The target is Fe2+ transport system protein A from Acidobacteriota, or possibly one domain of it.

Target sequence: MHLAELNRGEKAHVLGVAQGEAYCHLCSLGLNSGAEVELVRSLSGKSLLIVRVDGFDIALRGETAATVKIALERAR

Starting binder sequence: SKEEEYRELFLKRLEEKRPKTVSEALDVLIELILKDLGIDVVGVNYKKGELKFMSDEGVVVVKVEGENGEFSVDVRIFN

Computed backbone of the complex, before any changes:
């Protein structure tokens, strides 16, 4: 699944980021393999996402989030 | 300067949208940056009122203070 499919309250780990124009920017902000991510909220009707990455908040477009592969964490 | 260009652009958008809080102001600017400026990712610190993003000129740091449509915006670029 990809980051754009993450629902509020779900936590996940990043598996990887597809190559593309955003790749270097995403990695520089911590969206690399193993990073923990959580959806904080959406803006503009889900076209924009606020995502928490290892305790830091970042904003990105849904199409950019779709380039980030994730795996859901088990619920406790 | 590019810093002044960003500052004027961001202030103009805040005057148009008139957010009530710094957090809402940051959301307004995030929309502008991601949709209009061709930036793919923006770092956000809601507690500090700060945004960070990478541009061709370097790392842009935006600081927002104020309330109820009366905001100040500081822009610095680091390379």
């Amino acid at each position: 699944m990809h980051l754009a499919e993450l629902n509020r309250g779900e936590k996940a780990h990043v598996l990887g980021v597809a190559q593309g124009e955003a790749y270097c920017h995403l990695c520089s902000l911590g969206l690399n393999s193993g990073a923990e991510v959580e959806l904080v909220r959406s803006l503009s009707g889900k076209s924009l996402l606020i995502v928490r990455v290892d305790g830091f908040d970042i904003a990105l477009r849904g199409e950019t989030a779709a380039t980030v592969k994730i795996a859901l964490e088990r619920a406790r | 300067s590019k810093e002044e260009e960003y500052r004027e652009l961001f202030l103009k958008r805040l005057e148009e949208k008139r957010p009530k809080t710094v957090s809402e102001a940051l959301d307004v600017l995030i929309e502008l940056i991601l949709k209009d400026l061709g930036i793919d990712v923006v770092g956000v610190n809601y507690k500090k009122g700060e945004l960070k993003f990478m541009s061709d000129e370097g790392v842009v740091v935006v600081k927002v203070e104020g309330e109820n449509g009366e905001f100040s915006v500081d822009v610095r670029i680091f390379n």

The structures and outcomes that follow are computed by a prediction model, and real binding may differ.

## Candidate 1

We begin with two binder mutations, p.Lys35Leu and p.Val41Ala. Lys35, in the second helix, hydrogen-bonds to the target's Ser44 and rests against Leu48. Val41, in a loop, lies against the target's Leu26, Leu29 and Ile58.

Set against the starting design, predicted affinity comes out about even, so the start remains the current lead. Leu35 gives up the hydrogen bond but touches the target's Leu48 and Arg61, while Ala41 only grazes its surroundings. Either these losses matter little or the mutations offset each other.

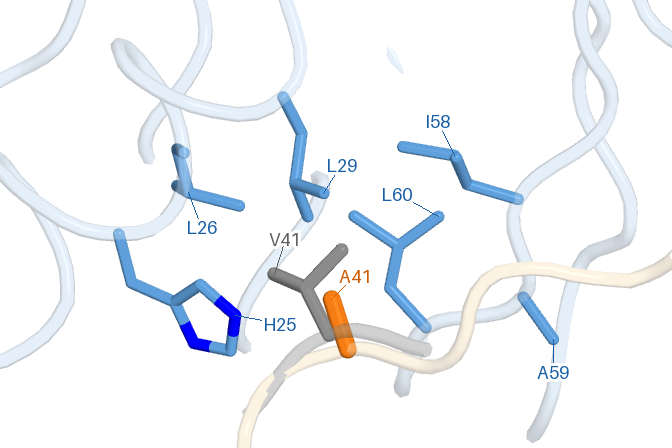
Here is p.Val41Ala near target Leu26, Leu29 and Ile58, with the old side chain gray, the new one orange and the target's residues blue. Each close-up shows one of several predicted models, with close polar atoms joined by dashes; only those that persist from model to model count as bonds in the text.

## Candidate 2

Next come p.Glu31Ala and p.Lys35Thr, a helical turn apart. Both original residues hydrogen-bond to the target's Ser44 and lean on Leu48.

Modelled binding resembles that of the current lead, which stays. Thr35 still meets Leu48, Ala31 hardly does, and neither bonds to Ser44. Those hydrogen bonds seem dispensable, perhaps because water makes an equally good partner.

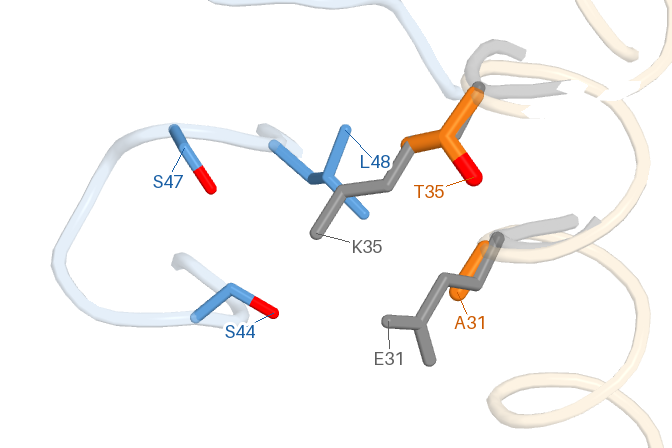
This view shows p.Lys35Thr and p.Glu31Ala beside target Ser44, Ser47 and Leu48.

## Candidate 3

Now take p.Leu34Phe with p.Val42Leu. Leu34, in the same helix, nestles against the target's Leu48, Ala59 and Leu60, and makes a backbone hydrogen bond to Arg61. Val42, in the first strand, pairs backbone to backbone with the target's Ala59.

With these in place, the binder is predicted to hold the target far more loosely, and we drop them. Phe34 loses Leu60 and the hydrogen bond, while Leu42 touches the target's His25 and no longer pairs with Ala59. The ring may be too bulky, or leucine may suit the strand less well than valine.

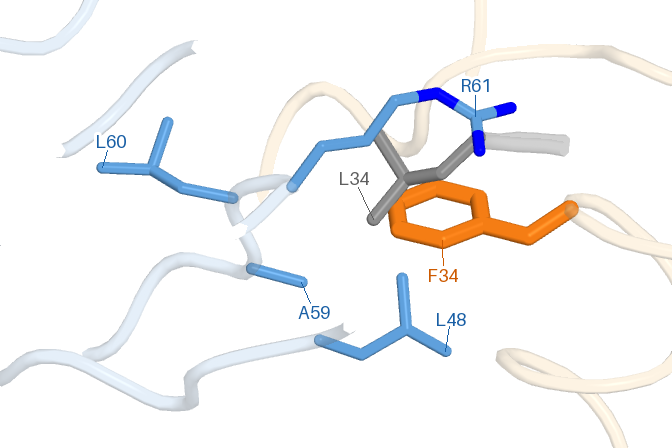
We see p.Leu34Phe against target Leu48, Ala59, Leu60 and Arg61.

## Candidate 4

Here p.Leu34Asp changes the leucine that sits on the target's Leu48, Ala59 and Leu60. With it comes p.Tyr46Ala, at a loop residue hydrogen-bonded to the target's Arg41.

The binder bearing both underperforms the current lead by a wide predicted margin and is set aside. Asp34 gains a salt bridge to the target's Arg61 but leaves Ala59 and Leu60, and Ala46 makes no lasting contact. A charge is probably a poor exchange for nonpolar packing, though the missing tyrosine could contribute.

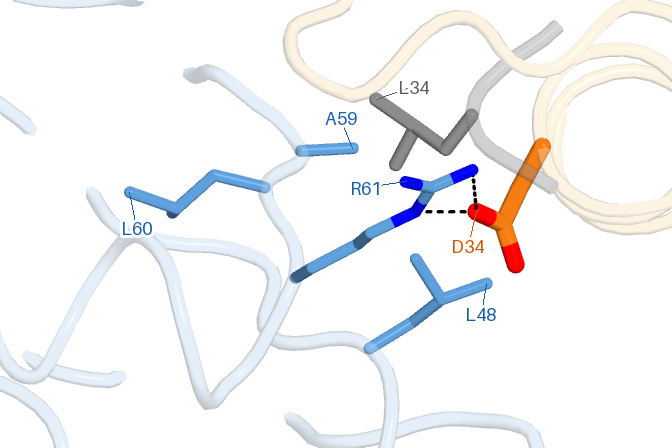
Here p.Leu34Asp faces target Leu48, Ala59, Leu60 and Arg61.

## Candidate 5

This candidate combines p.Leu34Asn, at that same nonpolar patch, with p.Val44Ala. Val44, in the first strand, pairs with the backbone of the target's Asp57 and presses on Asp57 and Ile58.

Expected affinity comes out far behind the current lead, and we keep neither. The model cannot place this binder reliably, so we have no contacts to read. Thinning two hydrophobic contacts together may be too much.

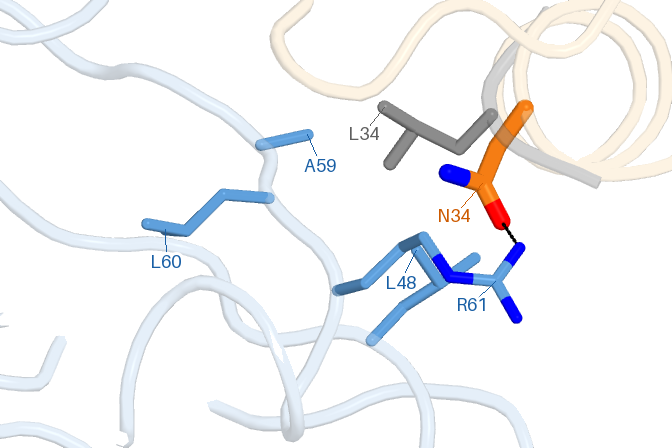
The mutation p.Leu34Asn is drawn with target Leu48, Ala59, Leu60 and Arg61.

## Candidate 6

We turn to p.Gly43Ala and p.Met54Tyr. Gly43, in the first strand, only brushes the target's Asp57 and Ile58. Met54, in the second strand, rests on the target's His25.

Predicted binding surpasses that of the current lead, and this candidate takes its place. Tyr54 spreads across His25, Ser28 and Leu29 on a target helix, while Ala43 adds a faint touch on Leu29. The broad ring plausibly covers more surface, and alanine may steady the strand, but we cannot divide the credit.

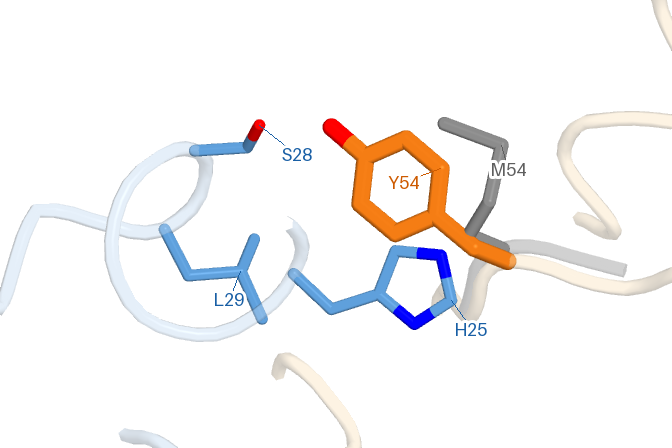
This is p.Met54Tyr alongside target His25, Ser28 and Leu29.

## Candidate 7

With p.Glu31Gln and p.Lys35Arg, we revisit the helix residues that contact the target's Ser44 and Leu48.

Once mutated, the binder is expected to bind much as before, so the current lead stands. Gln31 preserves both contacts, while Arg35 scarcely reaches either residue. Again, these positions look tolerant.

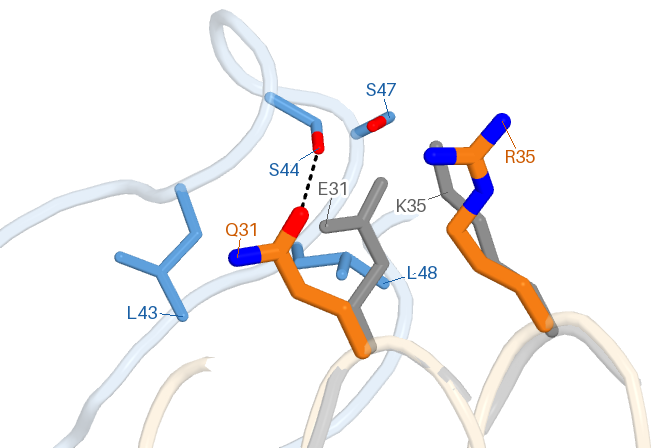
We see p.Glu31Gln and p.Lys35Arg near target Leu43, Ser44, Ser47 and Leu48.

## Candidate 8

Next are p.Ala43Ser and p.Tyr46Trp. Ala43 skims the target's Leu29, Asp57 and Ile58, and Tyr46 hydrogen-bonds to its Arg41.

In the model, this binder performs like the current lead, which we retain. Ser43 sits as lightly as alanine did. Trp46 switches to the target's Asp57, packing and hydrogen-bonding there, in what may be an even trade.

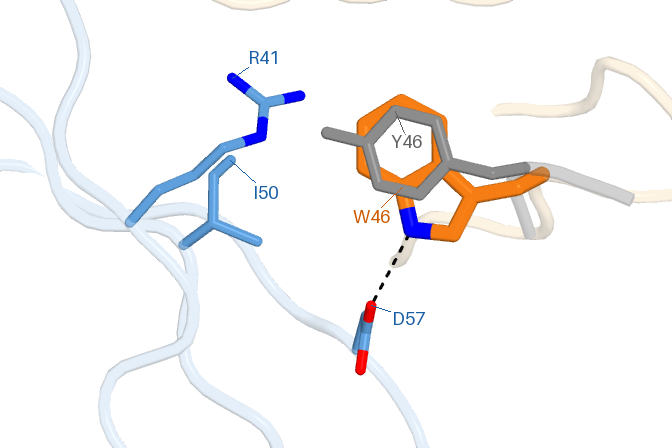
Here p.Tyr46Trp appears with target Arg41, Ile50 and Asp57.

## Candidate 9

Now consider p.Asp27Glu and p.Val42Ile. Asp27, in the second helix, forms a salt bridge with the target's Arg41 and touches Leu43. Val42 supplies the backbone pairing with the target's Ala59.

Computed affinity comes out ahead, making this the current lead. Both new residues keep the same partners, so the contacts do little to explain the gain. Glutamate may reach the arginine more comfortably and generally favors helices, while isoleucine retains the beta branching that suits strands.

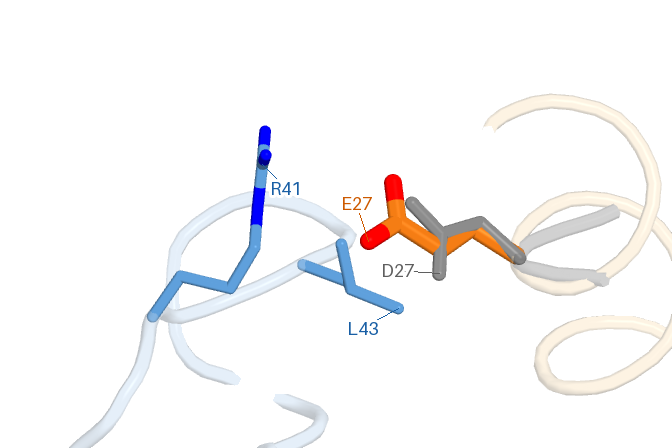
This view shows p.Asp27Glu beside target Arg41 and Leu43.

## Candidate 10

This pair is p.Leu34Arg and p.Tyr54Ala. Leu34 covers the target's Leu48, Ala59 and Leu60, and Tyr54 now lies on its His25 and Ser28.

Predicted binding trails far behind the current lead, and the pair is discarded. No trustworthy placement emerges. We can only infer that a positive charge beside the target's Arg61, loss of the ring, or both, undermine the fit.

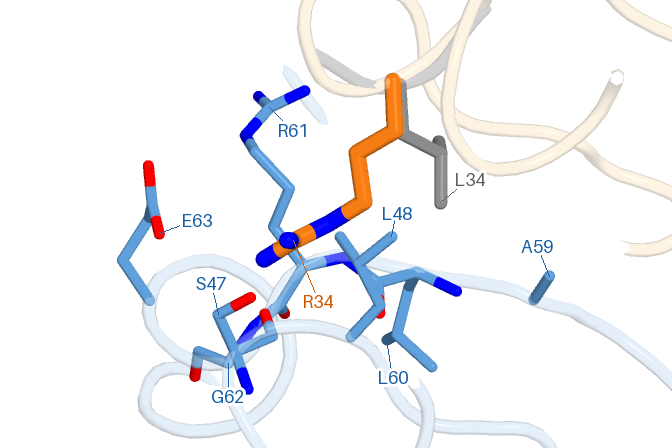
Laid onto the earlier design's pose, p.Leu34Arg is shown near target Leu48, Ala59, Leu60 and Arg61.

## Candidate 11

Here we have p.Asp40Leu and p.Ala43Gly. Asp40, in a loop, touches the target's Ala22 and forms a salt bridge with Arg61. Ala43 has only glancing contacts with the target's Leu29, Asp57 and Ile58.

So altered, the binder is expected to bind more loosely, and the current lead stays. Leu40 meets the target's Glu21 and Ala22 but cannot form the salt bridge, and Gly43 no longer reaches Leu29. The lost charge pair or a more flexible strand could be responsible.

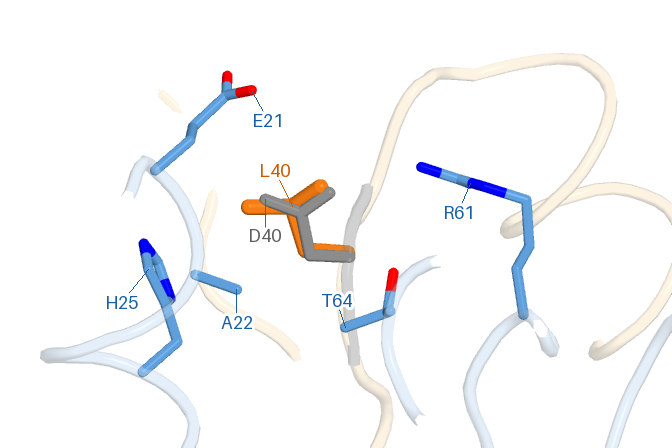
We see p.Asp40Leu among target Glu21, Ala22, His25, Arg61 and Thr64.

## Candidate 12

Now p.Leu34Asp, at the nonpolar patch, joins p.Val41Ile. In the current lead, Val41 contacts the target's His25, Leu26, Leu29 and Ile58.

This binder greatly underperforms the current lead in the prediction, and we leave it. Asp34 again trades Ala59 and Leu60 for a salt bridge, and Ile41 loses Ile58. The binder's Glu31 and Lys35 also slip off the target's Leu48, suggesting that the helix sits differently.

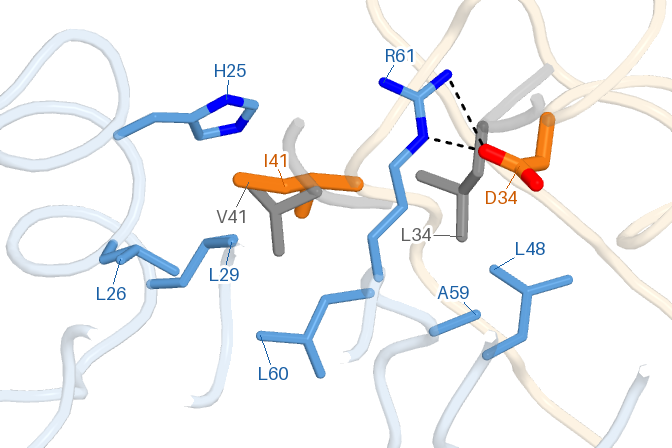
Here are p.Val41Ile and p.Leu34Asp with target His25, Leu26, Leu29, Leu48, Ala59, Leu60 and Arg61.

## Candidate 13

This time p.Leu34Asp accompanies p.Val44Phe. Leu34 sits on its usual patch, and Val44 lies along the target's Asp57 and Ile58.

Modelled affinity comes out far behind, so the current lead holds. Phe44 keeps the backbone pairing and adds the target's Ile50 and Ala59, yet Asp34 repeats its earlier pattern. Large predicted losses with different partners make the aspartate the likely culprit.

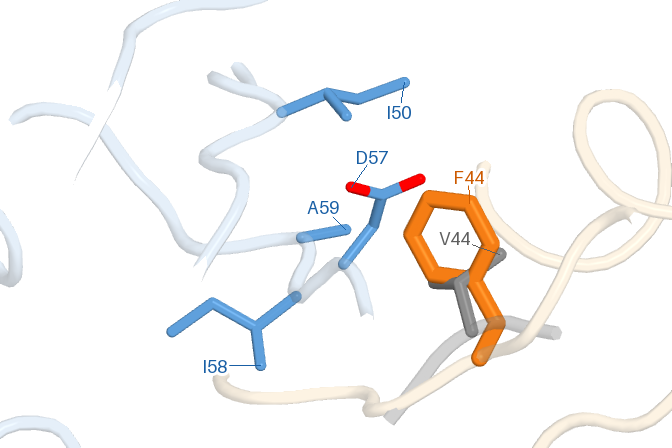
The mutation p.Val44Phe is drawn against target Ile50, Asp57, Ile58 and Ala59.

## Candidate 14

Next come p.Glu27Val and p.Val41Ile. Glu27 bridges to the target's Arg41 and touches Leu43, while Val41 lies against its His25, Leu26, Leu29 and Ile58.

Expected binding falls well short of the current lead, and neither is kept. Val27 retains Leu43 without the salt bridge. Ile41 moves off His25 and Leu26 toward Leu60, and the binder's Tyr54 loses the target's Ser28. Both the missing charge and crowding at position 41 may count.

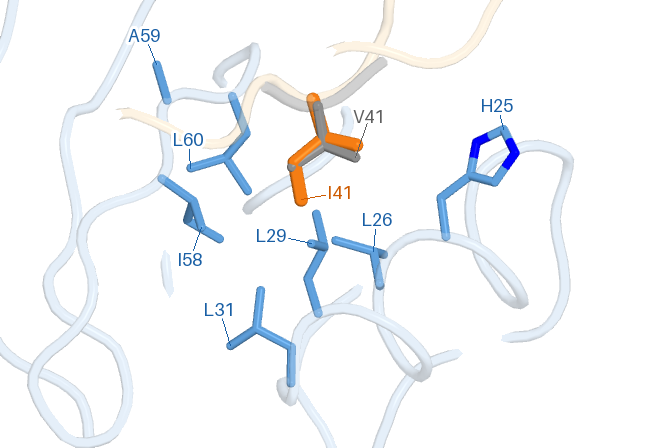
This is p.Val41Ile amid target His25, Leu26, Leu29, Ile58 and Leu60.

## Candidate 15

Here p.Glu27Ile changes the partner of the target's Arg41, and p.Ile39Leu changes a loop residue with a backbone hydrogen bond to the target's Arg61.

With both, the binder is predicted to grip more loosely, so we keep the current lead. Ile27 touches only the target's Leu43, Leu39 hardly meets Arg61, and the binder's Asp40 loses its salt bridge. Weakened ties to both arginines probably explain the decline.

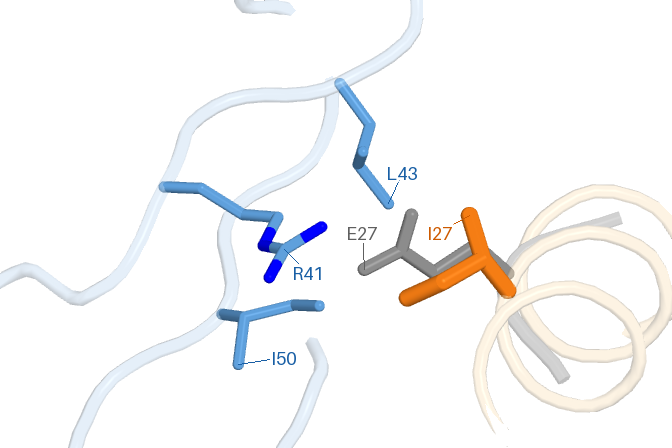
We see p.Glu27Ile near target Arg41, Leu43 and Ile50.

## Candidate 16

Now take p.Tyr46Leu and p.Tyr54Leu. By this stage Tyr46 only grazes the target's Ile50 and Asp57, whereas Tyr54 rests on its His25 and Ser28.

The resulting binder underperforms the current lead in the model and is passed over. Leu46 just brushes Asp57, and Leu54 just brushes His25. Since Tyr54 has more contact to lose, its ring is the likelier loss.

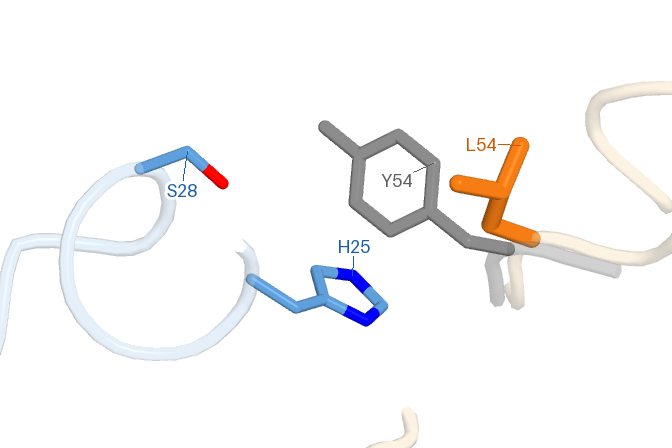
This view shows p.Tyr54Leu beside target His25 and Ser28.

## Candidate 17

This candidate carries p.Ile39Val and p.Val44Met. Ile39 makes its backbone bond to the target's Arg61, and Val44 pairs with the target's Asp57 and touches Ile58.

Predicted affinity comes out behind, leaving the current lead in place. Both backbone bonds survive, and Met44 even adds the target's Ile50, so the contacts offer no clear explanation. Methionine may brace the strand less well than valine.

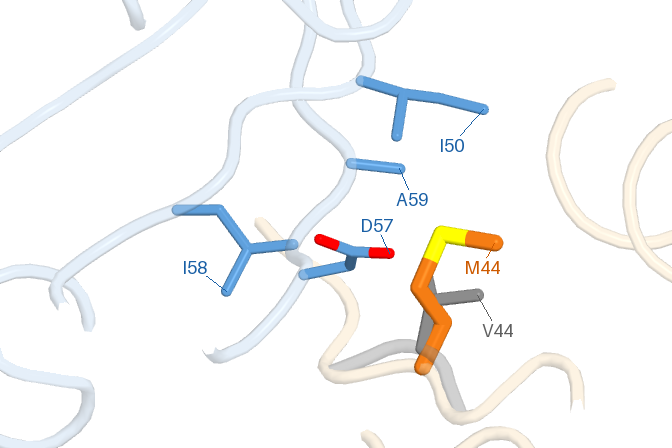
Here p.Val44Met lies along target Ile50, Asp57, Ile58 and Ala59.

## Candidate 18

Consider p.Leu34Ala with p.Ile42Phe. Leu34 covers the target's Leu48, Ala59 and Leu60, and Ile42 pairs with the backbone of Ala59.

Computed binding trails that of the current lead, and we keep neither. Ala34 holds on to Leu48 but loses Ala59 and Leu60. Phe42 keeps the pairing and leans on Ala59, perhaps only partly filling the space leucine leaves.

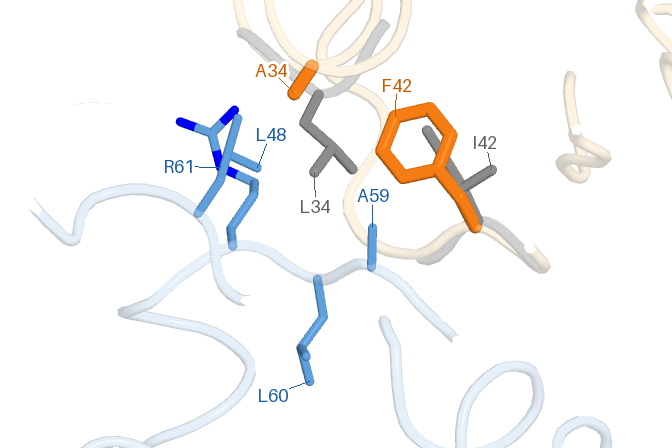
We see p.Leu34Ala and p.Ile42Phe with target Leu48, Ala59, Leu60 and Arg61.

## What this target wants

The best design is candidate 9, carrying p.Asp27Glu, p.Val42Ile, p.Gly43Ala and p.Met54Tyr. It is predicted to bind far better than the start, with a confidently modelled interface.

Final binder sequence: SKEEEYRELFLKRLEEKRPKTVSEALEVLIELILKDLGIDVIAVNYKKGELKFYSDEGVVVVKVEGENGEFSVDVRIFN

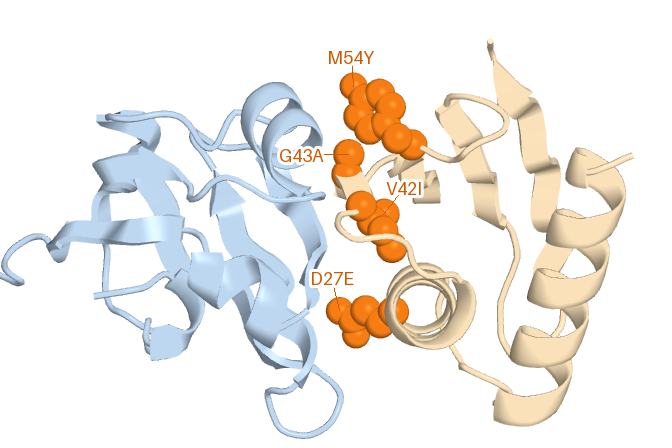
The final complex shows the target in pale blue and the binder in pale orange, with side chains that differ from the start as orange spheres.

The predictions favor a binder strand paired with the target's Asp57 and Ala59, using beta-branched Ile42 and Val44 around a small residue at 43. They favor leucine at binder position 34, over the target's Leu48, Ala59 and Leu60. Every candidate replacing it fares worse, though each carries a second mutation.

Around this core, they favor acidic binder residues at 27 and 40, facing the target's Arg41 and Arg61, along with Ile39 in the loop and Tyr54 against the target's helix. Binder position 41 seems to suit valine or something smaller, while 31, 35 and 46 appear more forgiving.

What the predictions discourage is a polar, charged, bulky or tiny side chain at 34, and hydrophobic replacements for either acid. Nor do they reward extra contacts as such, since a new salt bridge or a longer side chain can accompany weaker predicted binding.